Review of an antibody Fv designed against a DUF3846 domain-containing protein

The Fv covered a mixed surface on its target, a DUF3846 domain-containing protein from Enterobacteriaceae: a cluster of glutamates, a short helix bearing a lysine and leucines, and neighbouring loops and strands with hydrophobic side chains and accessible backbone. All structures and binding outcomes here were computed predictions, with no affinity measurements behind them.

Target sequence: MALLISADDRITRLSPLDLEGSRDNDGAFSLADMQQLVGGYIEAVKLNPVIVHENIRYCWLIINEEGKLLSLPVNKNATLLVKSVISPGDYIVGNALMLEETEFQ

Starting Fv: VH: EVQLQESGPSLVKPSQTLSLTCSVTGDSDTSGHWNWIRKFPGNKLEYMGYISSSGRTSYNPSLESRISITRDTSKNQYYLQLNSVTTEDTATYFCARNRAFDDRWYWGQGTTLTVSS VL: QAVVTQESALTTSPGETVTLTCRSSTGAVTTSHYANWVQEKPDHLFTGLIGGTSSRIPGVPARFSGSLIGDKAALTITGAQTEDEAIYFCALAYGGNLVFGGGTKLTVL

Co-folded model of the target and the binder:
């Protein structure tokens, strides 16, 4: 089950089974659904080390590939959650989707 | 360490296509952008556009009708084409690399291209 | 189209504090412009300094800081050094486009 972290401070659990375009995608989110959740084209970032949050192992971070160019707001919650894999002073913008290993591709 | 090197001709005639190559070494990261920027005589910089890790491109609207950015991931090379050049396209051309969440840009050394008859 | 304006030249002395500014033709510069500051030294050596208005890029000396001052983005060098003599560009994001300023030549005498 994925974690949708919106830049407006909402955090929502989400499954591919909850989305019409992803229900038949072998337990993974479709590209179109990921694009809609982040509001544009995506960039997939492999989380190394993996991030464990509430006993779930997150392997992927999905974000808008143009977030800064599009002037999307800073995502403080996502930035804190991925702090172990980003450098000091780095930050996430826009909506962020954290995925388990099987939920991507 | 990520290193970028631009290469191509130093002289192109008006109305021809400018073609440049960016060769990247020391980079195994699969995220982010490979960008092209040019510096005109007089120190003016123009962002031209990027190609992403998925192969998607985004271009400066002022260049959209003439620009193409492509890649060969097996060679770790990134290509700029600019069609129908004029003398106003004379500039030093840079490729630059950045990751999605990282404001650190790795710049090439630039290559000067003159458009002249 | 947006125009980004910087001082063309500034002169300072070692140990002094100097502030470079970055103005947008469209109005006040805000955090949504994600102001970036880059340094150019001879032979086209570009080094990123500040991203996202105020975030110092790792490895950049602590004397460099970024902020918003009034309606402008600002780069402040606290205790300038002779090696800080360079051209400084800012860049602002405009909803899918990136626009550079004209650059400020900083001389340190």

Numbering is sequential along each chain, not by an antibody scheme. Binder residues are labelled heavy-chain or light-chain; all others belong to the target.

In the starting model, heavy-chain Y50 and R56 engaged E65 and E66, heavy-chain F101 lay against V45, I86, D90 and I92, and heavy-chain D103 paired with K68. Light-chain Y34 rested among residues including K68, V74 and Y91, while CDR-L3 gathered around L69.

Variant 1. Heavy-chain D102->S replaced a CDR-H3 aspartate that lay against the similarly charged D90. The variant was predicted to bind far more tightly than the start and became the incumbent. The serine hydrogen-bonded to D90 and, through its backbone, to K68, while heavy-chain F101 reached I63. Exchanging charge repulsion for a hydrogen bond probably explained the gain.

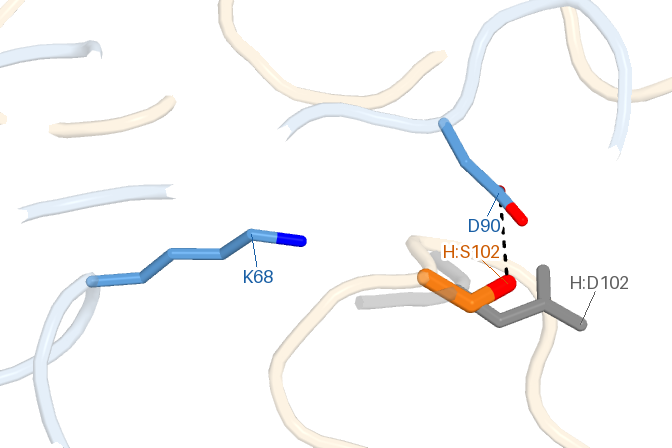
Heavy-chain D102->S beside K68 and D90, with the old side chain gray, the new one orange and target residues blue. Dashes in these pictures mark polar contacts in a single prediction; the text counts only contacts that most of the models share.

Variant 2. Light-chain S32->N altered a CDR-L1 residue whose backbone hydrogen-bonded to S71. Predicted binding was weaker than the incumbent's. Asparagine kept that bond and added packing against S71, so the contacts did not explain the loss.

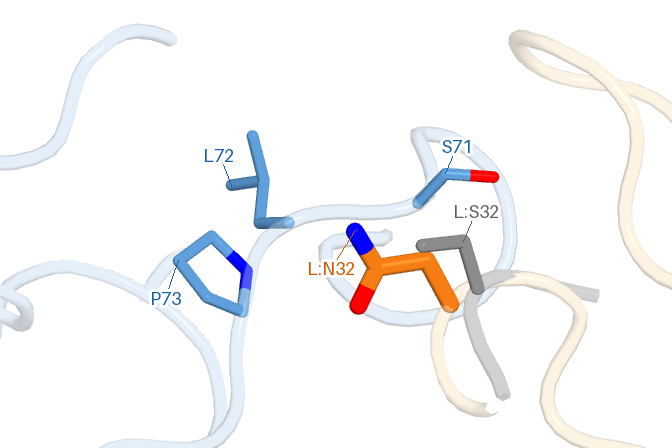
Light-chain S32->N with target S71, L72 and P73.

Variant 3. Heavy-chain S102->K put a long, positive side chain where serine had bonded to K68 and D90. This variant was predicted to bind much more weakly. Lysine only grazed D90, and the backbone bond to K68 disappeared. Fit apparently mattered more here than an opposite charge.

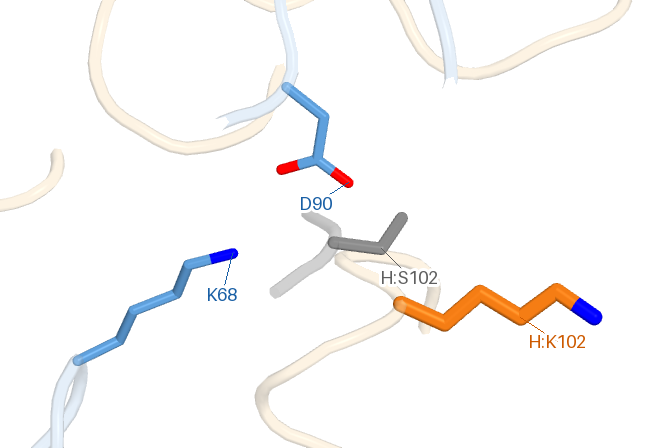
Heavy-chain S102->K with target K68 and D90.

Variant 4. Heavy-chain R56->I removed the CDR-H2 arginine that lay against Y41 and formed salt bridges with E65 and E66. Modelled binding was far weaker. The Fv could not be placed reliably, leaving its contacts unknown, but losing the positive partner for those glutamates was a plausible cause.

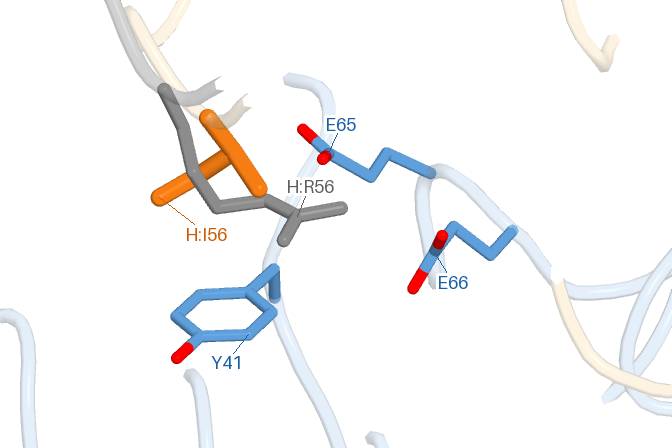
Heavy-chain R56->I, laid onto the earlier design's pose, with target Y41, E65 and E66.

Variant 5. Light-chain S55->H changed a CDR-L2 serine that hydrogen-bonded to the backbone of G89. The variant was predicted to bind more tightly and became the incumbent. Histidine bonded to D90 and the backbones of P88 and G89, and packed against G89 and D90. Its larger polar ring probably engaged more of this loop than serine could reach.

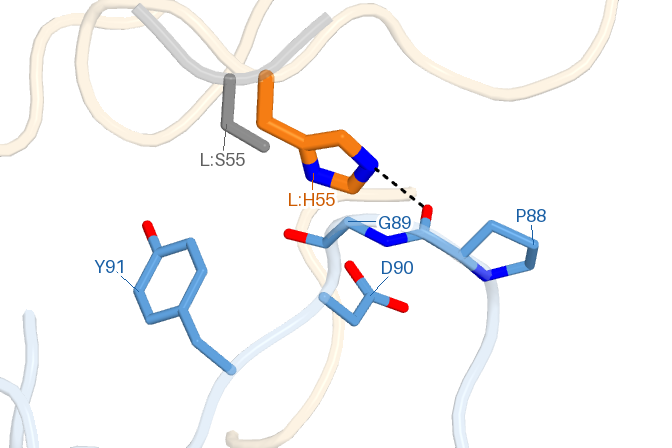
Light-chain S55->H with target P88, G89, D90 and Y91.

Variant 6. Heavy-chain H33->L in CDR-H1 came with light-chain Y94->M in CDR-L3. The histidine had packed against E65 and bonded to its backbone; the tyrosine had only brushed L69. Together they were predicted to tighten binding, and both were carried forward. Leucine kept the packing without the bond, methionine remained peripheral, and heavy-chain R99 gained a salt bridge with E43, although light-chain G95 lost its backbone bond to L69. The bridge may have helped, but neither substitution could be credited alone.

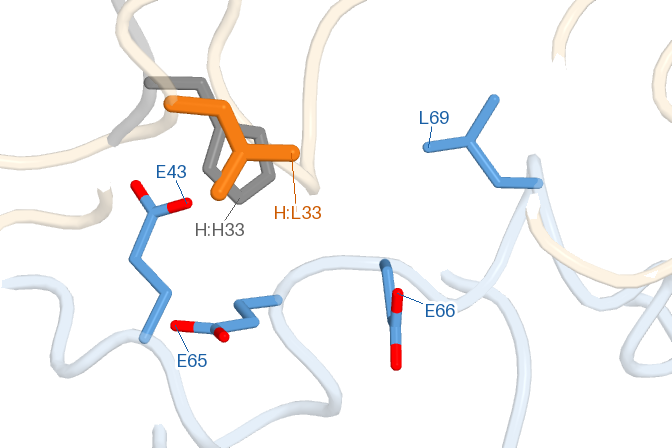
Heavy-chain H33->L with target E43, E65, E66 and L69.

Variant 7. Heavy-chain A100->S added a hydroxyl to a CDR-H3 alanine that nestled against E43, I63 and E65, its backbone bonded to E43. Predicted affinity fell sharply. Serine lay against S71 instead, and the heavy-chain R99 bridge to E43 and heavy-chain S102 bond to K68 were lost. The snug site probably could not accommodate a polar group, forcing the Fv to sit differently.

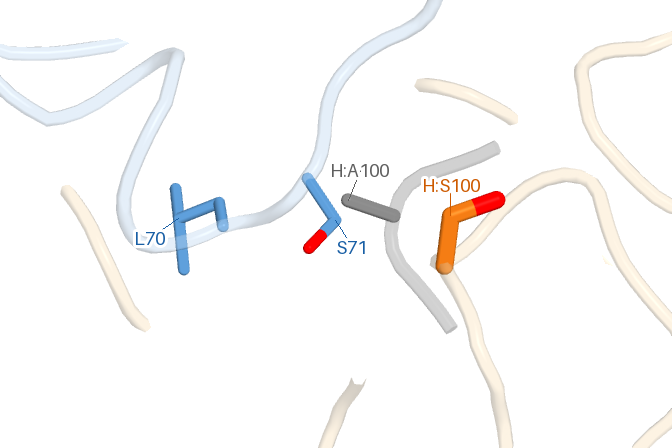
Heavy-chain A100->S, with the old binder laid onto the new pose, near target L70 and S71.

Variant 8. Heavy-chain S102->D restored the original aspartate where serine's backbone bonded to K68. The reversion was predicted to bind more weakly. Aspartate made only marginal contact with K68 and D90, and salt bridges to E65 and E43 were lost elsewhere. As in variant 1, an acid at this position seemed ill suited to nearby D90.

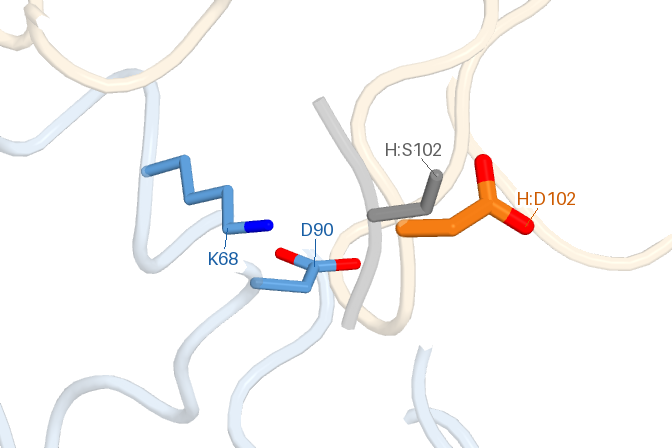
Heavy-chain S102->D with target K68 and D90.

Variant 9. Heavy-chain S58->I and heavy-chain D103->T were combined. The CDR-H2 serine had skimmed E66, while the CDR-H3 aspartate had bridged to K68, bonded to Y91 and made a backbone bond to D90 despite their like charges. The pair was predicted to bind more weakly. Isoleucine stayed marginal; threonine bonded to the G89 backbone and kept the D90 bond, but lost K68 and Y91. Light-chain H55 also released P88 and D90. The missing salt bridge was a likely cost, though neither substitution was isolated.

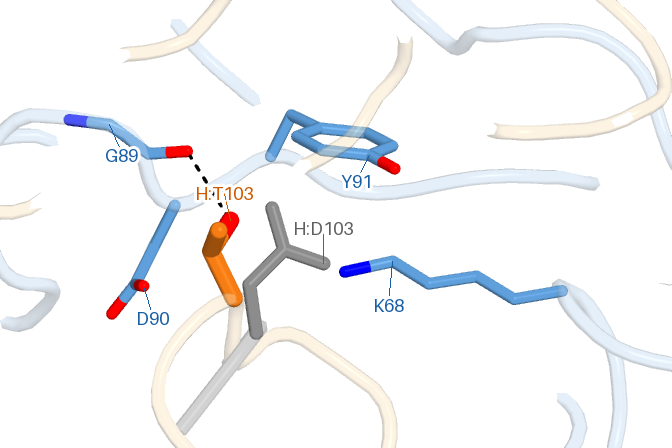
Heavy-chain D103->T with target K68, G89, D90 and Y91.

Variant 10. Heavy-chain G32->Y placed a ring on a CDR-H1 glycine that scarcely reached E43. Computed binding weakened. Tyrosine found no lasting partner, and heavy-chain A100 lost its packing against E43 and I63, suggesting that the bulk disturbed CDR-H3.

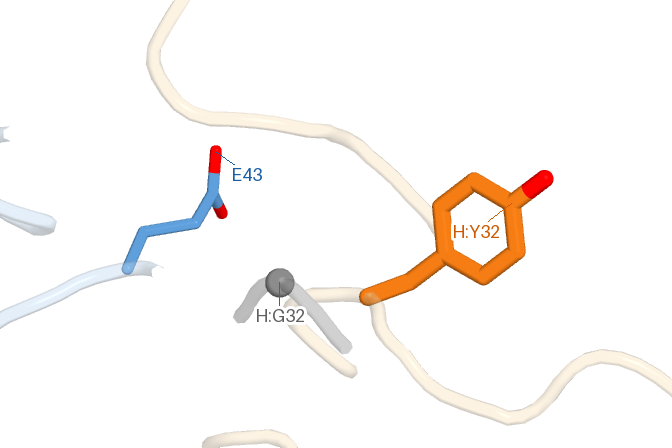
Heavy-chain G32->Y with target E43.

Variant 11. Light-chain G52->K replaced a CDR-L2 glycine whose backbone bonded to Y91. This variant was predicted to bind more weakly. Lysine packed against Y91 without that bond, and heavy-chain salt bridges to E65 and E43 disappeared. Glycine's small size probably allowed a closer backbone approach.

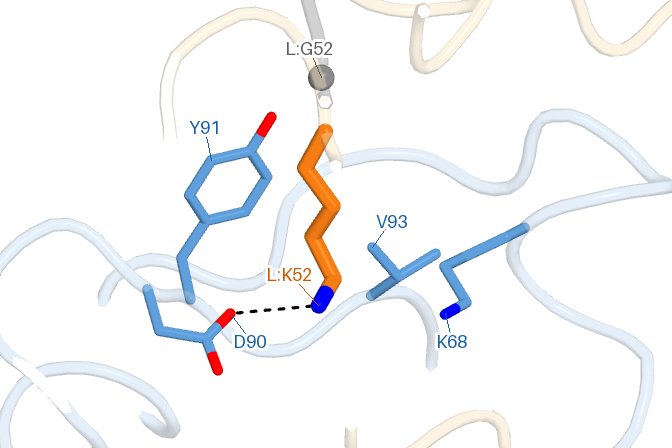
Light-chain G52->K with target K68, D90, Y91 and V93.

Variant 12. Heavy-chain R56->Y exchanged the arginine contacting Y41, E65 and E66 for a neutral aromatic residue. Much weaker binding was predicted. The pose shifted, leaving tyrosine against R13 and breaking CDR-H3 contacts with E43 and K68. As with isoleucine, bulk seemed no substitute for positive charge.

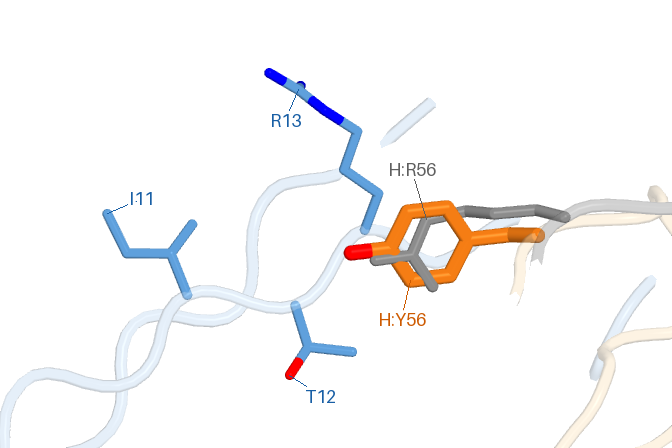
Heavy-chain R56->Y, with the old binder laid onto the new pose, near target I11, T12 and R13.

Variant 13. Heavy-chain R56->G and heavy-chain D103->Y replaced the arginine paired with E65 and E66 and the aspartate paired with K68. The variant was predicted to bind far more weakly. Glycine held no stable contact, and tyrosine merely rested against D90. Losing those charge pairs probably outweighed new CDR-H2 contacts with Y41 and E65, although each substitution's share was unresolved.

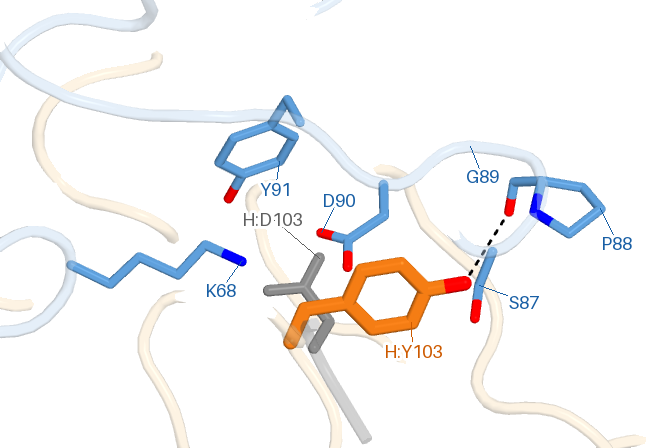
Heavy-chain D103->Y with target K68 and S87 through Y91.

Variant 14. Heavy-chain S58->N changed the serine at the fringe of E66. Predicted binding was essentially unchanged, and the incumbent stayed. Asparagine touched E66 just as lightly, suggesting that neither side chain contributed much.

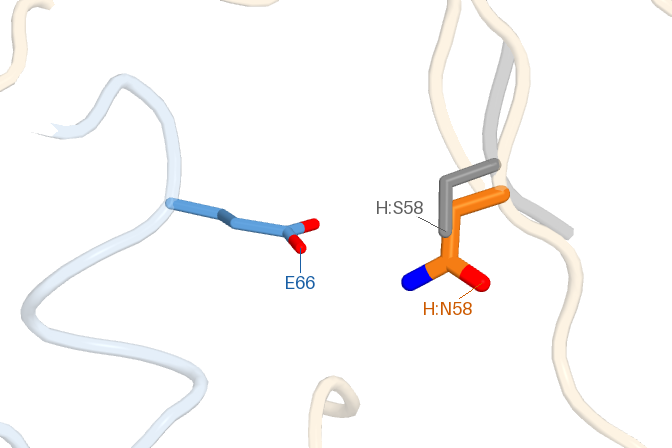
Heavy-chain S58->N with target E66.

Variant 15. Heavy-chain S102->R was paired with light-chain S32->N, at serines whose backbones bonded to K68 and S71, respectively. The combination was predicted to bind more weakly. Asparagine kept its bond, whereas arginine only brushed K68, V85 and D90, and salt bridges to E65 and E43 were lost elsewhere. Variants 2 and 3 suggested that either substitution could have contributed.

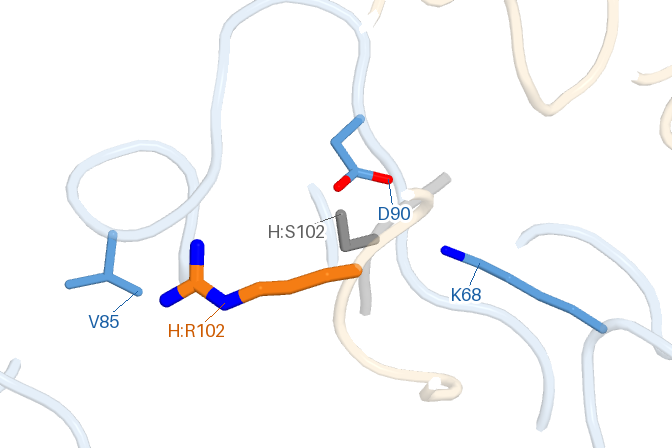
Heavy-chain S102->R with target K68, V85 and D90.

The best design overall was variant 6, carrying heavy-chain H33->L and D102->S with light-chain S55->H and Y94->M. Its interface was modelled with confidence, and it was predicted to bind far more tightly than the start.

Final Fv: VH: EVQLQESGPSLVKPSQTLSLTCSVTGDSDTSGLWNWIRKFPGNKLEYMGYISSSGRTSYNPSLESRISITRDTSKNQYYLQLNSVTTEDTATYFCARNRAFSDRWYWGQGTTLTVSS VL: QAVVTQESALTTSPGETVTLTCRSSTGAVTTSHYANWVQEKPDHLFTGLIGGTSHRIPGVPARFSGSLIGDKAALTITGAQTEDEAIYFCALAMGGNLVFGGGTKLTVL

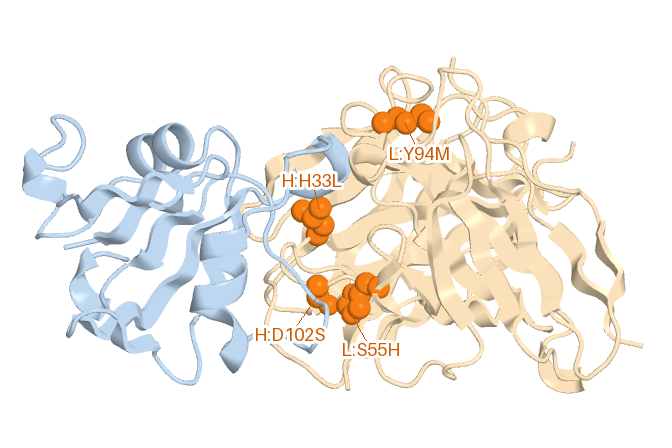
The final complex, with the target pale blue, the binder pale orange and side chains differing from the start as orange spheres.

The predictions favored a binder that met the target's charges at specific places: arginine at heavy-chain 56 for E65 and E66, arginine at heavy-chain 99 for E43, and aspartate at heavy-chain 103 for K68. Beside the D90 loop, they favored a small, neutral hydrogen-bonding residue at heavy-chain 102 and histidine at light-chain 55. Heavy-chain L33 and light-chain M94 were supported only as a pair. Aromatic packing came from heavy-chain F101 and light-chain Y34, while light-chain A93 and L98 covered L69, though none of these was varied.

The predictions argued against removing the charge of heavy-chain R56, or placing an acid or a long basic side chain at heavy-chain 102. They also favored keeping small residues where the binder approached closely: alanine at heavy-chain 100, glycine at heavy-chain 32 and light-chain 52, and serine at light-chain 32.